Client: My target is a protein of peptidase inhibitor family I36, possibly just one domain, and my binder is an antibody Fv.

Target: MFIPRTKIRGAATAAAMAATLIGLGAGTAGAADWPPLQEGGYLYAGSNGSGTVTAVDLDDLGTCHTPSRASLSIQIVSGSRSVVVYSGAGCTGASWASGSLAQSNLPWAALSYRVVPA

Starting design: VH: QVQLVQSGAEVKKPGSSVKVSCKASGGSIRRTGVSWVRQAPGQGLEWMGWIAPAFGKTNYAQKFQGRVIITADESSNTAYMELNSLKSEDTAVYYCAKPPEPPSEDDISLSRNGLAIWGQGTMVTVSS VL: DIVLTQTPLSLPVSLGDQASISCRSSQSLDDYYGITYLHWYLQKPGQSPKLLIYKVSNRASGVPDRFSGSGSGTDFTLKISRVEAEDLGVYFCSQTTLNLRTTFGAGTKLELK

Modelled complex:
């Protein structure tokens, strides 16, 4: 058992919200195990799903978001949505699309993102 | 390297079902998923669907919705495709295929870079 | 689903010729926030398909540089600068959506005159 998490339950948006990645600091197989996959889109400030989490509103199509922190990794479990991340703020620079199902470290630090149909 | 080995040829009667296996070695079906593609004699390639075991998700081509069931057993690293209510038109070679492995062991990516790895194909003949 | 139309369906050539195969999609595959997932496969007689070009223009591992892909929007082309005997077979274009739904063109048979 590991991971620090904070949960906020809202009405029916993403399947889960906001990090509880509670500083368990527990050692286990694999040094920095990813959080469990769950429905929704999640951008992480650290590698391997670590650090501050941005819960992505997958129903907010096309809007560019520039969070206060860059993201280094992503988890997404969706049937109909993809996240496009950008190397620059305001959805500028190089881009990378997650697709509807991914757990990955990003190819570079992402400063902004938007949601597109998958 | 990564290989997909499929079960052997089958001869089936109309109305029956077939279940084809696809065992991966040198790579993981959990990390990339598996697609199924068929090819009737003398015809082109027809995508049937895929499974993403890590995500608990499947997706089927509309033509096969309701007749195809794609499953995976991660412990044996084997995917399965079952096609029910067989008709003579289902006579085809059935392939499993997958994208390449992600570079990091921690990544689970259903890469869209094409199906780089193919099984040898399984001939299924449906005849009375 | 997206329909891919290949032309020609049969392409007779002599060894050493240049060859060009067209793939047209029913909808734009343009870089919609990122990447165009248009791929090419070669299937030699009696063999499984083999990935040749991915994402329009990237050669798969081991594919000779006489193969090149290009295109955007709805129109894509595979070119072979000098056809060799091992290039004979059926070429399929394919597209994959961001949720991994795939379609194939009907194929183009590259064959000797």

How does it sit?

Consultant: The structures and binding changes here all come from computer prediction, not measurement. Numbering runs sequentially along each chain. Heavy Trp50, Phe55, Lys57 and Leu110 gather around target Leu101, and Lys57 forms a salt bridge with target Glu39. Heavy CDR-H3 pairs its backbone with the target strand at Gln103. The light chain meets the target's C-terminal end and its loop at Gly99 and Ser100.

Client: What does light Leu98Ser do?

Consultant: This CDR-L3 leucine lies against target Ser82, Gly99 and Ala118, and shares a backbone hydrogen bond with target Ser100. The predicted effect is neutral, so the starting design remains the reference. Serine keeps only the Ala118 contact but adds a hydrogen bond to that residue's backbone, which may offset the losses.

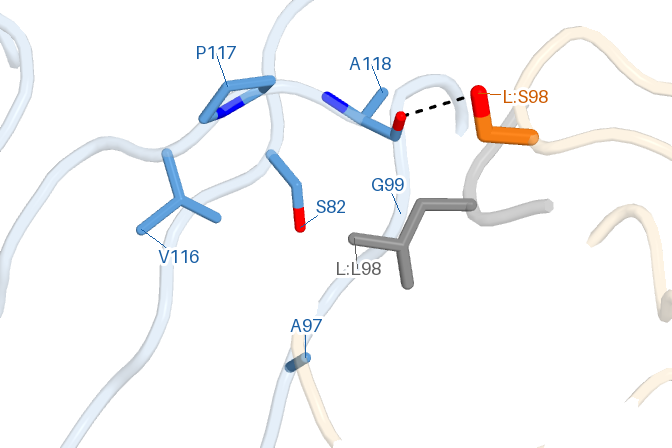
Light Leu98Ser near target Ser82, Gly99 and Ala118, with the old side chain gray, the new one orange and target residues blue. In every panel, a dashed line is a polar contact in that particular model; the text counts only contacts that most of the models share.

Client: And heavy Ile108Thr?

Consultant: Ile108, in CDR-H3, makes the backbone pairing with target Gln103 and also rests against it. The substitution is computed to be favorable, and this mutant becomes the reference. Threonine, also beta-branched and suited to strands, preserves the pairing without the packing. Heavy Ser109 now touches target Ala102, while heavy Asp106 loses a bond to Gln103. A small resettling of the loop may explain the gain.

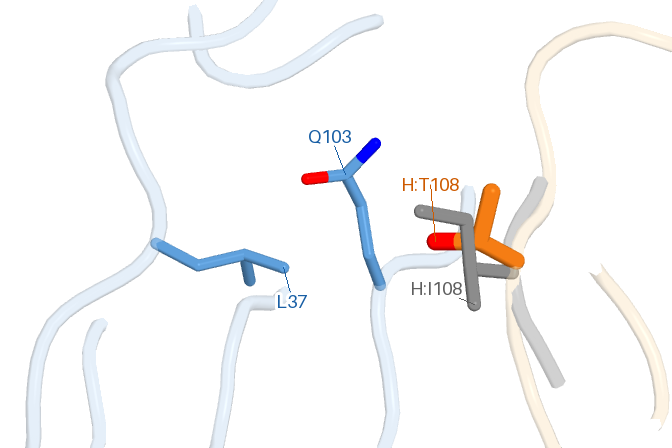
Heavy Ile108Thr beside target Leu37 and Gln103.

Client: What about heavy Asp106Asn + light Asn99Asp?

Consultant: Heavy Asp106 hydrogen-bonds to target Asn48 and, through its backbone, to target Trp34. Light Asn99 touches target Ala118. The predicted effect is strongly negative, and no reliable binding arrangement emerges. Moving a negative charge from one loop to another could upset either site, but their shares cannot be separated.

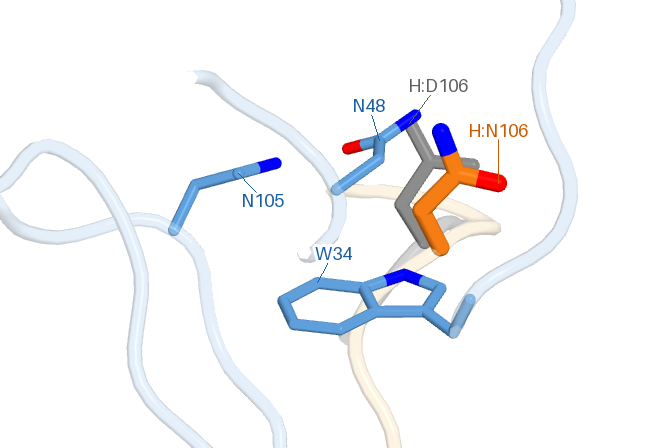
Heavy Asp106Asn, overlaid on the reference pose, with target Trp34, Asn48 and Asn105.

Client: How does light Tyr32Leu fare?

Consultant: In the reference, this CDR-L1 tyrosine leans on target Val116. The computed result is essentially unchanged, and the reference stays. Leucine finds no lasting contact, which suggests the ring contributes little here.

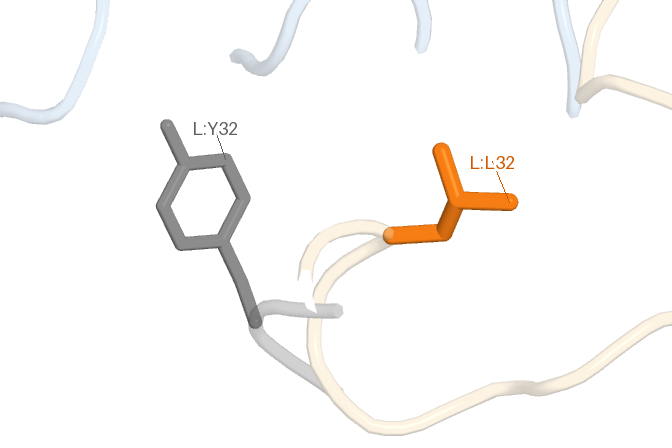
Light Tyr32Leu, with the earlier binder overlaid on the new pose and no target residue near enough to draw.

Client: Take heavy Phe55Leu + Thr108Arg.

Consultant: Phe55, in CDR-H2, covers a hydrophobic patch of target Leu37, Val77, Leu101 and Ala102, while Thr108 pairs with target Gln103. Together the substitutions are computed to be highly unfavorable, leaving the complex uncertain. Leucine may cover the patch less well than a flat ring, or the long, charged arginine may disturb the pairing.

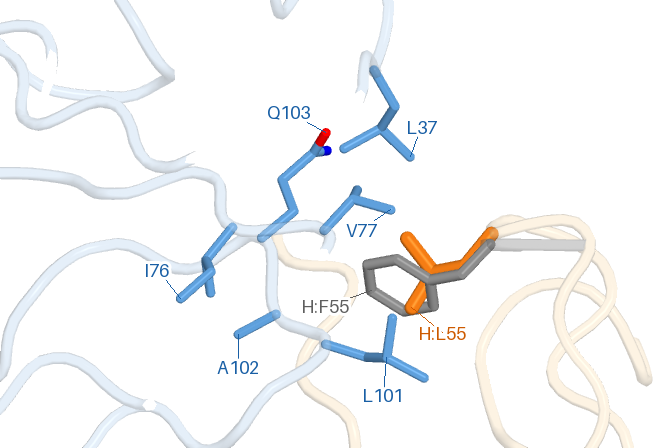
Heavy Phe55Leu among target Leu37, Val77, Leu101 and Ala102.

Client: What happens with light Leu98Asn?

Consultant: The leucine still sits by target Ser82, Gly99 and Ala118, its backbone bonded to Ser100. Here the predicted effect is sharply negative, with no trustworthy placement of the binder. Polarity alone is a poor explanation, since serine is tolerated in the starting design. Perhaps the amide can reproduce neither leucine's packing nor serine's hydrogen bond.

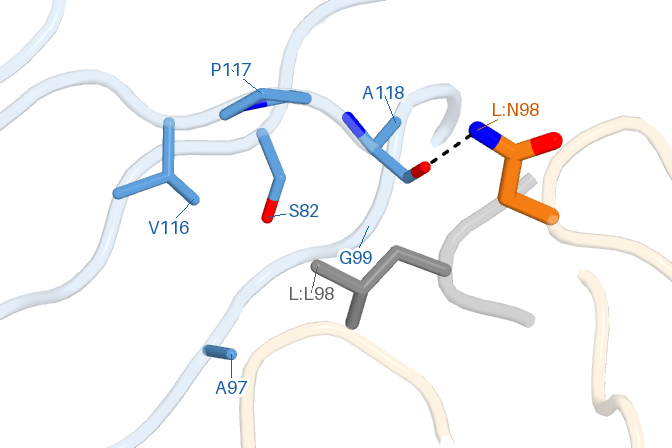
Light Leu98Asn with target Ser82, Gly99 and Ala118.

Client: And next door, light Asn99Gln?

Consultant: Asn99 rests against target Ala118. Lengthening it is computed to be very unfavorable, and the binding mode becomes unclear. The amide is retained, so its extra reach may be the problem, though that modest contact hardly explains so large a loss.

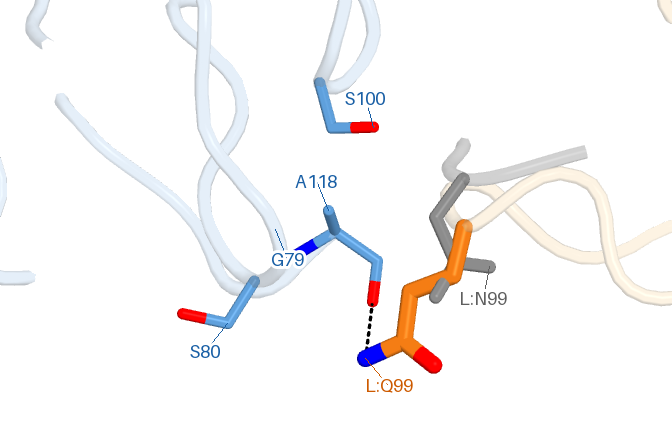
Light Asn99Gln near target Gly79, Ser100 and Ala118.

Client: How about heavy Trp50Met + Thr108Leu?

Consultant: Trp50, in CDR-H2, touches target Leu101, and Thr108 holds the backbone pairing with target Gln103. The prediction barely moves, so neither substitution is kept. Met50 has no stable contact, whereas Leu108 keeps the pairing and lies against Gln103. Heavy Asp106 regains its bond to Gln103, but heavy Ser109 leaves target Ala102, and heavy Arg112 loses its bonds to the target backbone. These changes may cancel.

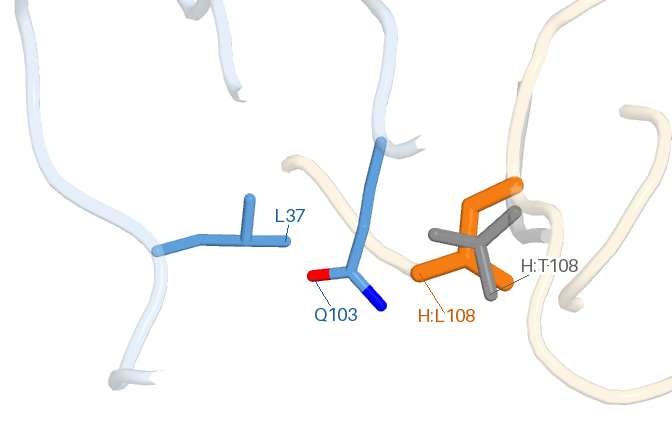
Heavy Thr108Leu beside target Leu37 and Gln103.

Client: What of heavy Lys57Leu + Asp107Ser?

Consultant: Lys57 makes the salt bridge to target Glu39 and touches Leu101. Asp107 lies against target Ser104 and hydrogen-bonds to the backbone of Asn105. A large negative effect is predicted, without a dependable structure. Leucine cannot form a salt bridge, and serine may be too short to replace aspartate, so either could be responsible.

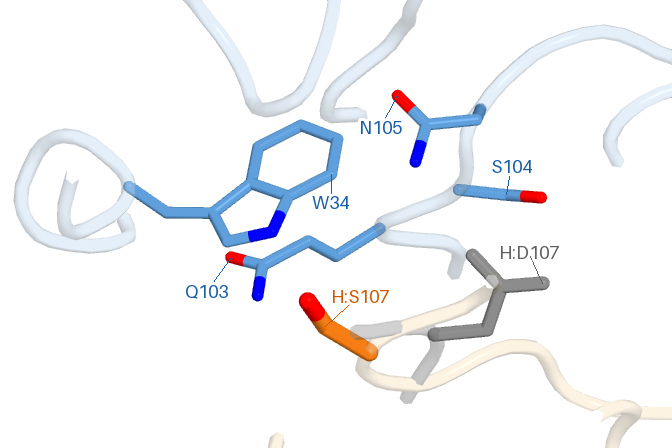
Heavy Asp107Ser, superimposed on the reference pose, with target Gln103, Ser104 and Asn105.

Client: Consider heavy Trp50Lys + Thr108Ile.

Consultant: Again the old residues meet target Leu101 and Gln103, respectively. This pair is computed to be about neutral, and the reference holds. Lys50 makes no persistent contact. Ile108 keeps the pairing and restores packing against Gln103, which heavy Asp106 bonds to again, while heavy Ser109 leaves target Ala102. Trp50 looks replaceable, although both of its replacements come with a change at 108.

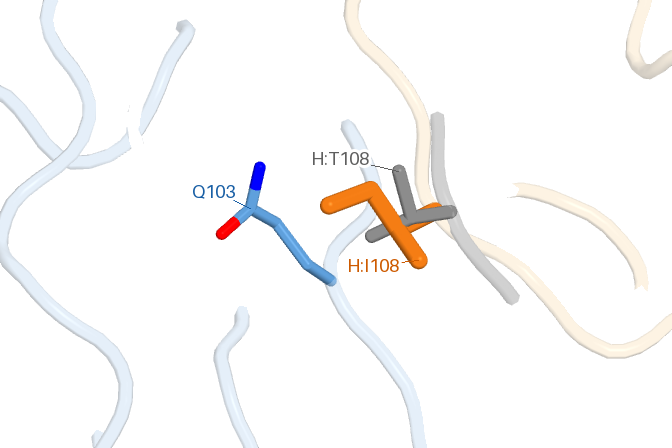
Heavy Thr108Ile next to target Gln103.

Client: What does heavy Asp106Gly + Arg112Pro give?

Consultant: Asp106 bonds to target Trp34 and Asn48, and Arg112 to the backbone of target Ala97 and Ser98. The predicted effect is positive, making this mutant the reference. Those bonds disappear, and Pro112 has no regular target contact. Instead, Gly106 bonds through its backbone to target Gln103, and heavy Leu110 pairs backbones with target Leu101. Glycine's freedom and proline's rigidity may help CDR-H3 lie along the strand, but neither is tested alone.

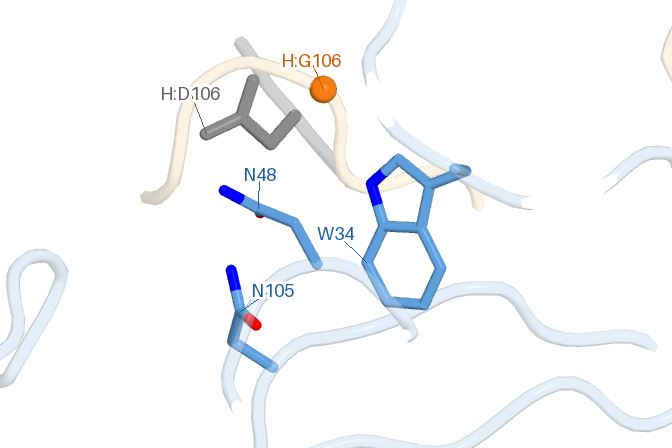
Heavy Asp106Gly with target Trp34, Asn48 and Asn105.

Client: And heavy Thr108Ile + light Tyr37Phe?

Consultant: Heavy Thr108 pairs with target Gln103, while light Tyr37, in CDR-L1, only grazes target Ala97. The combination is computed to be favorable and is carried forward as the reference. Ile108 adds packing against Gln103, and Phe37 makes no sustained contact. Light Asn99 gains a hydrogen bond to target Ser100, while heavy Leu110 loses its backbone pairing. Since threonine does better in the starting design, isoleucine may suit the altered loop, or the gain may come from removing the tyrosine hydroxyl.

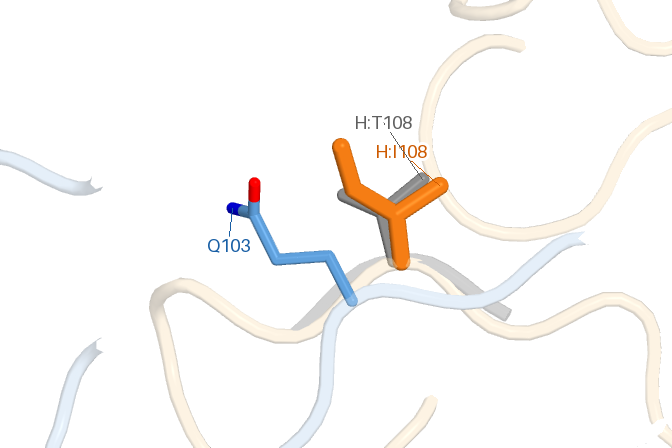
Heavy Thr108Ile alongside target Gln103.

Client: How does heavy Gly106Glu + light Leu98Met compare?

Consultant: Heavy Gly106 has its backbone bond to target Gln103. Light Leu98 contacts target Ser82, Gly99 and Ala118 and pairs with Ser100. The predicted effect is heavily negative. Those interactions all survive, and Met98 even reaches target Ala97, but light Ile35 loses Ala97 and light Asn99 loses its bond to Ser100. Methionine may crowd its neighbors, or glutamate may constrain CDR-H3. The contacts do not fully explain the size of the drop.

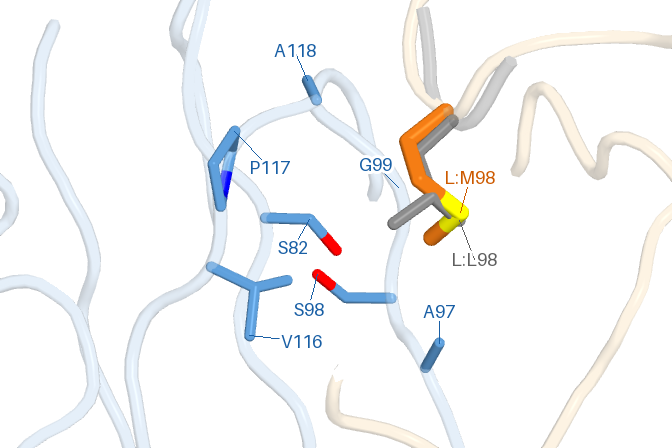
Light Leu98Met among target Ser82, Ala97, Gly99 and Ala118.

Client: What about light Tyr32Trp + Leu98Trp?

Consultant: Tyr32 now rests on target Pro117, and Leu98 retains the contacts just described. This mutant is computed to be unfavorable. Trp32 meets target Arg114 and Val116. Trp98 touches target Ala97, Gly99 and Ala118 but loses Ser82 and the Ser100 pairing. Light Tyr33 gains target Val84 and Ala97, while light Ile35 loses Ala97 and light Asn99 loses its bonds to target Gly79 and Ser100. The bulky rings probably displace the light loops, though their effects are not separable.

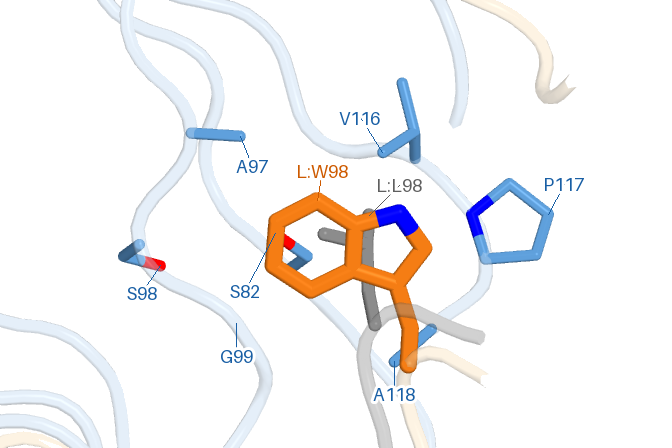
Light Leu98Trp with target Ser82, Ala97, Gly99 and Ala118.

Client: And heavy Phe55Arg + Leu110Asn?

Consultant: Phe55 covers target Leu37, Val77, Leu101 and Ala102, and Leu110 also presses against Leu101. The predicted effect is severely negative, and no credible complex forms. Both substitutions put polar groups against a hydrophobic surface, a likely cost that cannot be assigned to just one.

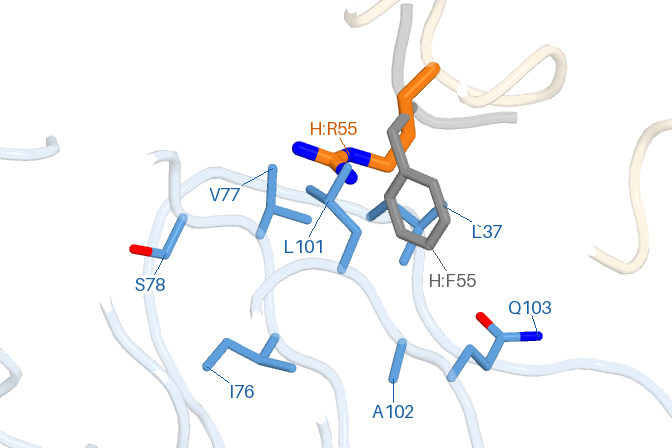
Heavy Phe55Arg, placed on the reference pose, with target Leu37, Val77, Leu101 and Ala102.

Client: Which design comes out best overall?

Consultant: The one carrying heavy Asp106Gly + Arg112Pro + light Tyr37Phe, with heavy 108 back to isoleucine. It is predicted to bind much better than the starting design, with a confidently modelled interface.

Final design: VH: QVQLVQSGAEVKKPGSSVKVSCKASGGSIRRTGVSWVRQAPGQGLEWMGWIAPAFGKTNYAQKFQGRVIITADESSNTAYMELNSLKSEDTAVYYCAKPPEPPSEGDISLSPNGLAIWGQGTMVTVSS VL: DIVLTQTPLSLPVSLGDQASISCRSSQSLDDYYGITFLHWYLQKPGQSPKLLIYKVSNRASGVPDRFSGSGSGTDFTLKISRVEAEDLGVYFCSQTTLNLRTTFGAGTKLELK

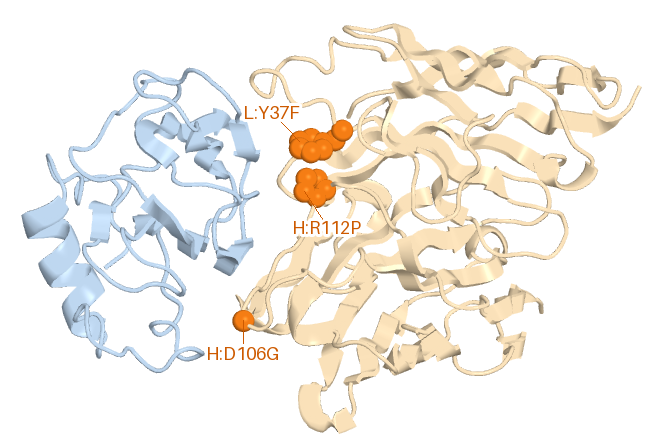
The final complex, with the target pale blue, the binder pale orange and side chains that differ from the start as orange spheres.

Client: So what does this target want from a binder?

Consultant: The predictions favor hydrophobic cover around target Leu101 from heavy Phe55 and Leu110, a positive charge at heavy 57 facing target Glu39, and aspartate at heavy 107 by target Ser104 and Asn105. That evidence comes from paired substitutions, so individual importance is uncertain.

They also favor CDR-H3 backbone bonds to target Gln103, with isoleucine or threonine at heavy 108 depending on context, and glycine at 106 together with proline at 112. On the light chain, Leu98 and Asn99 suit the surface around target Ser100 and Ala118, and Phe37 accompanies the gain with heavy Ile108. Heavy 50 and light 32 appear more forgiving.

Avoid asparagine at light 98 and glutamine at light 99, each computed to be damaging alone. Be wary, too, of larger side chains at light 98 and of polar groups over the Leu101 patch.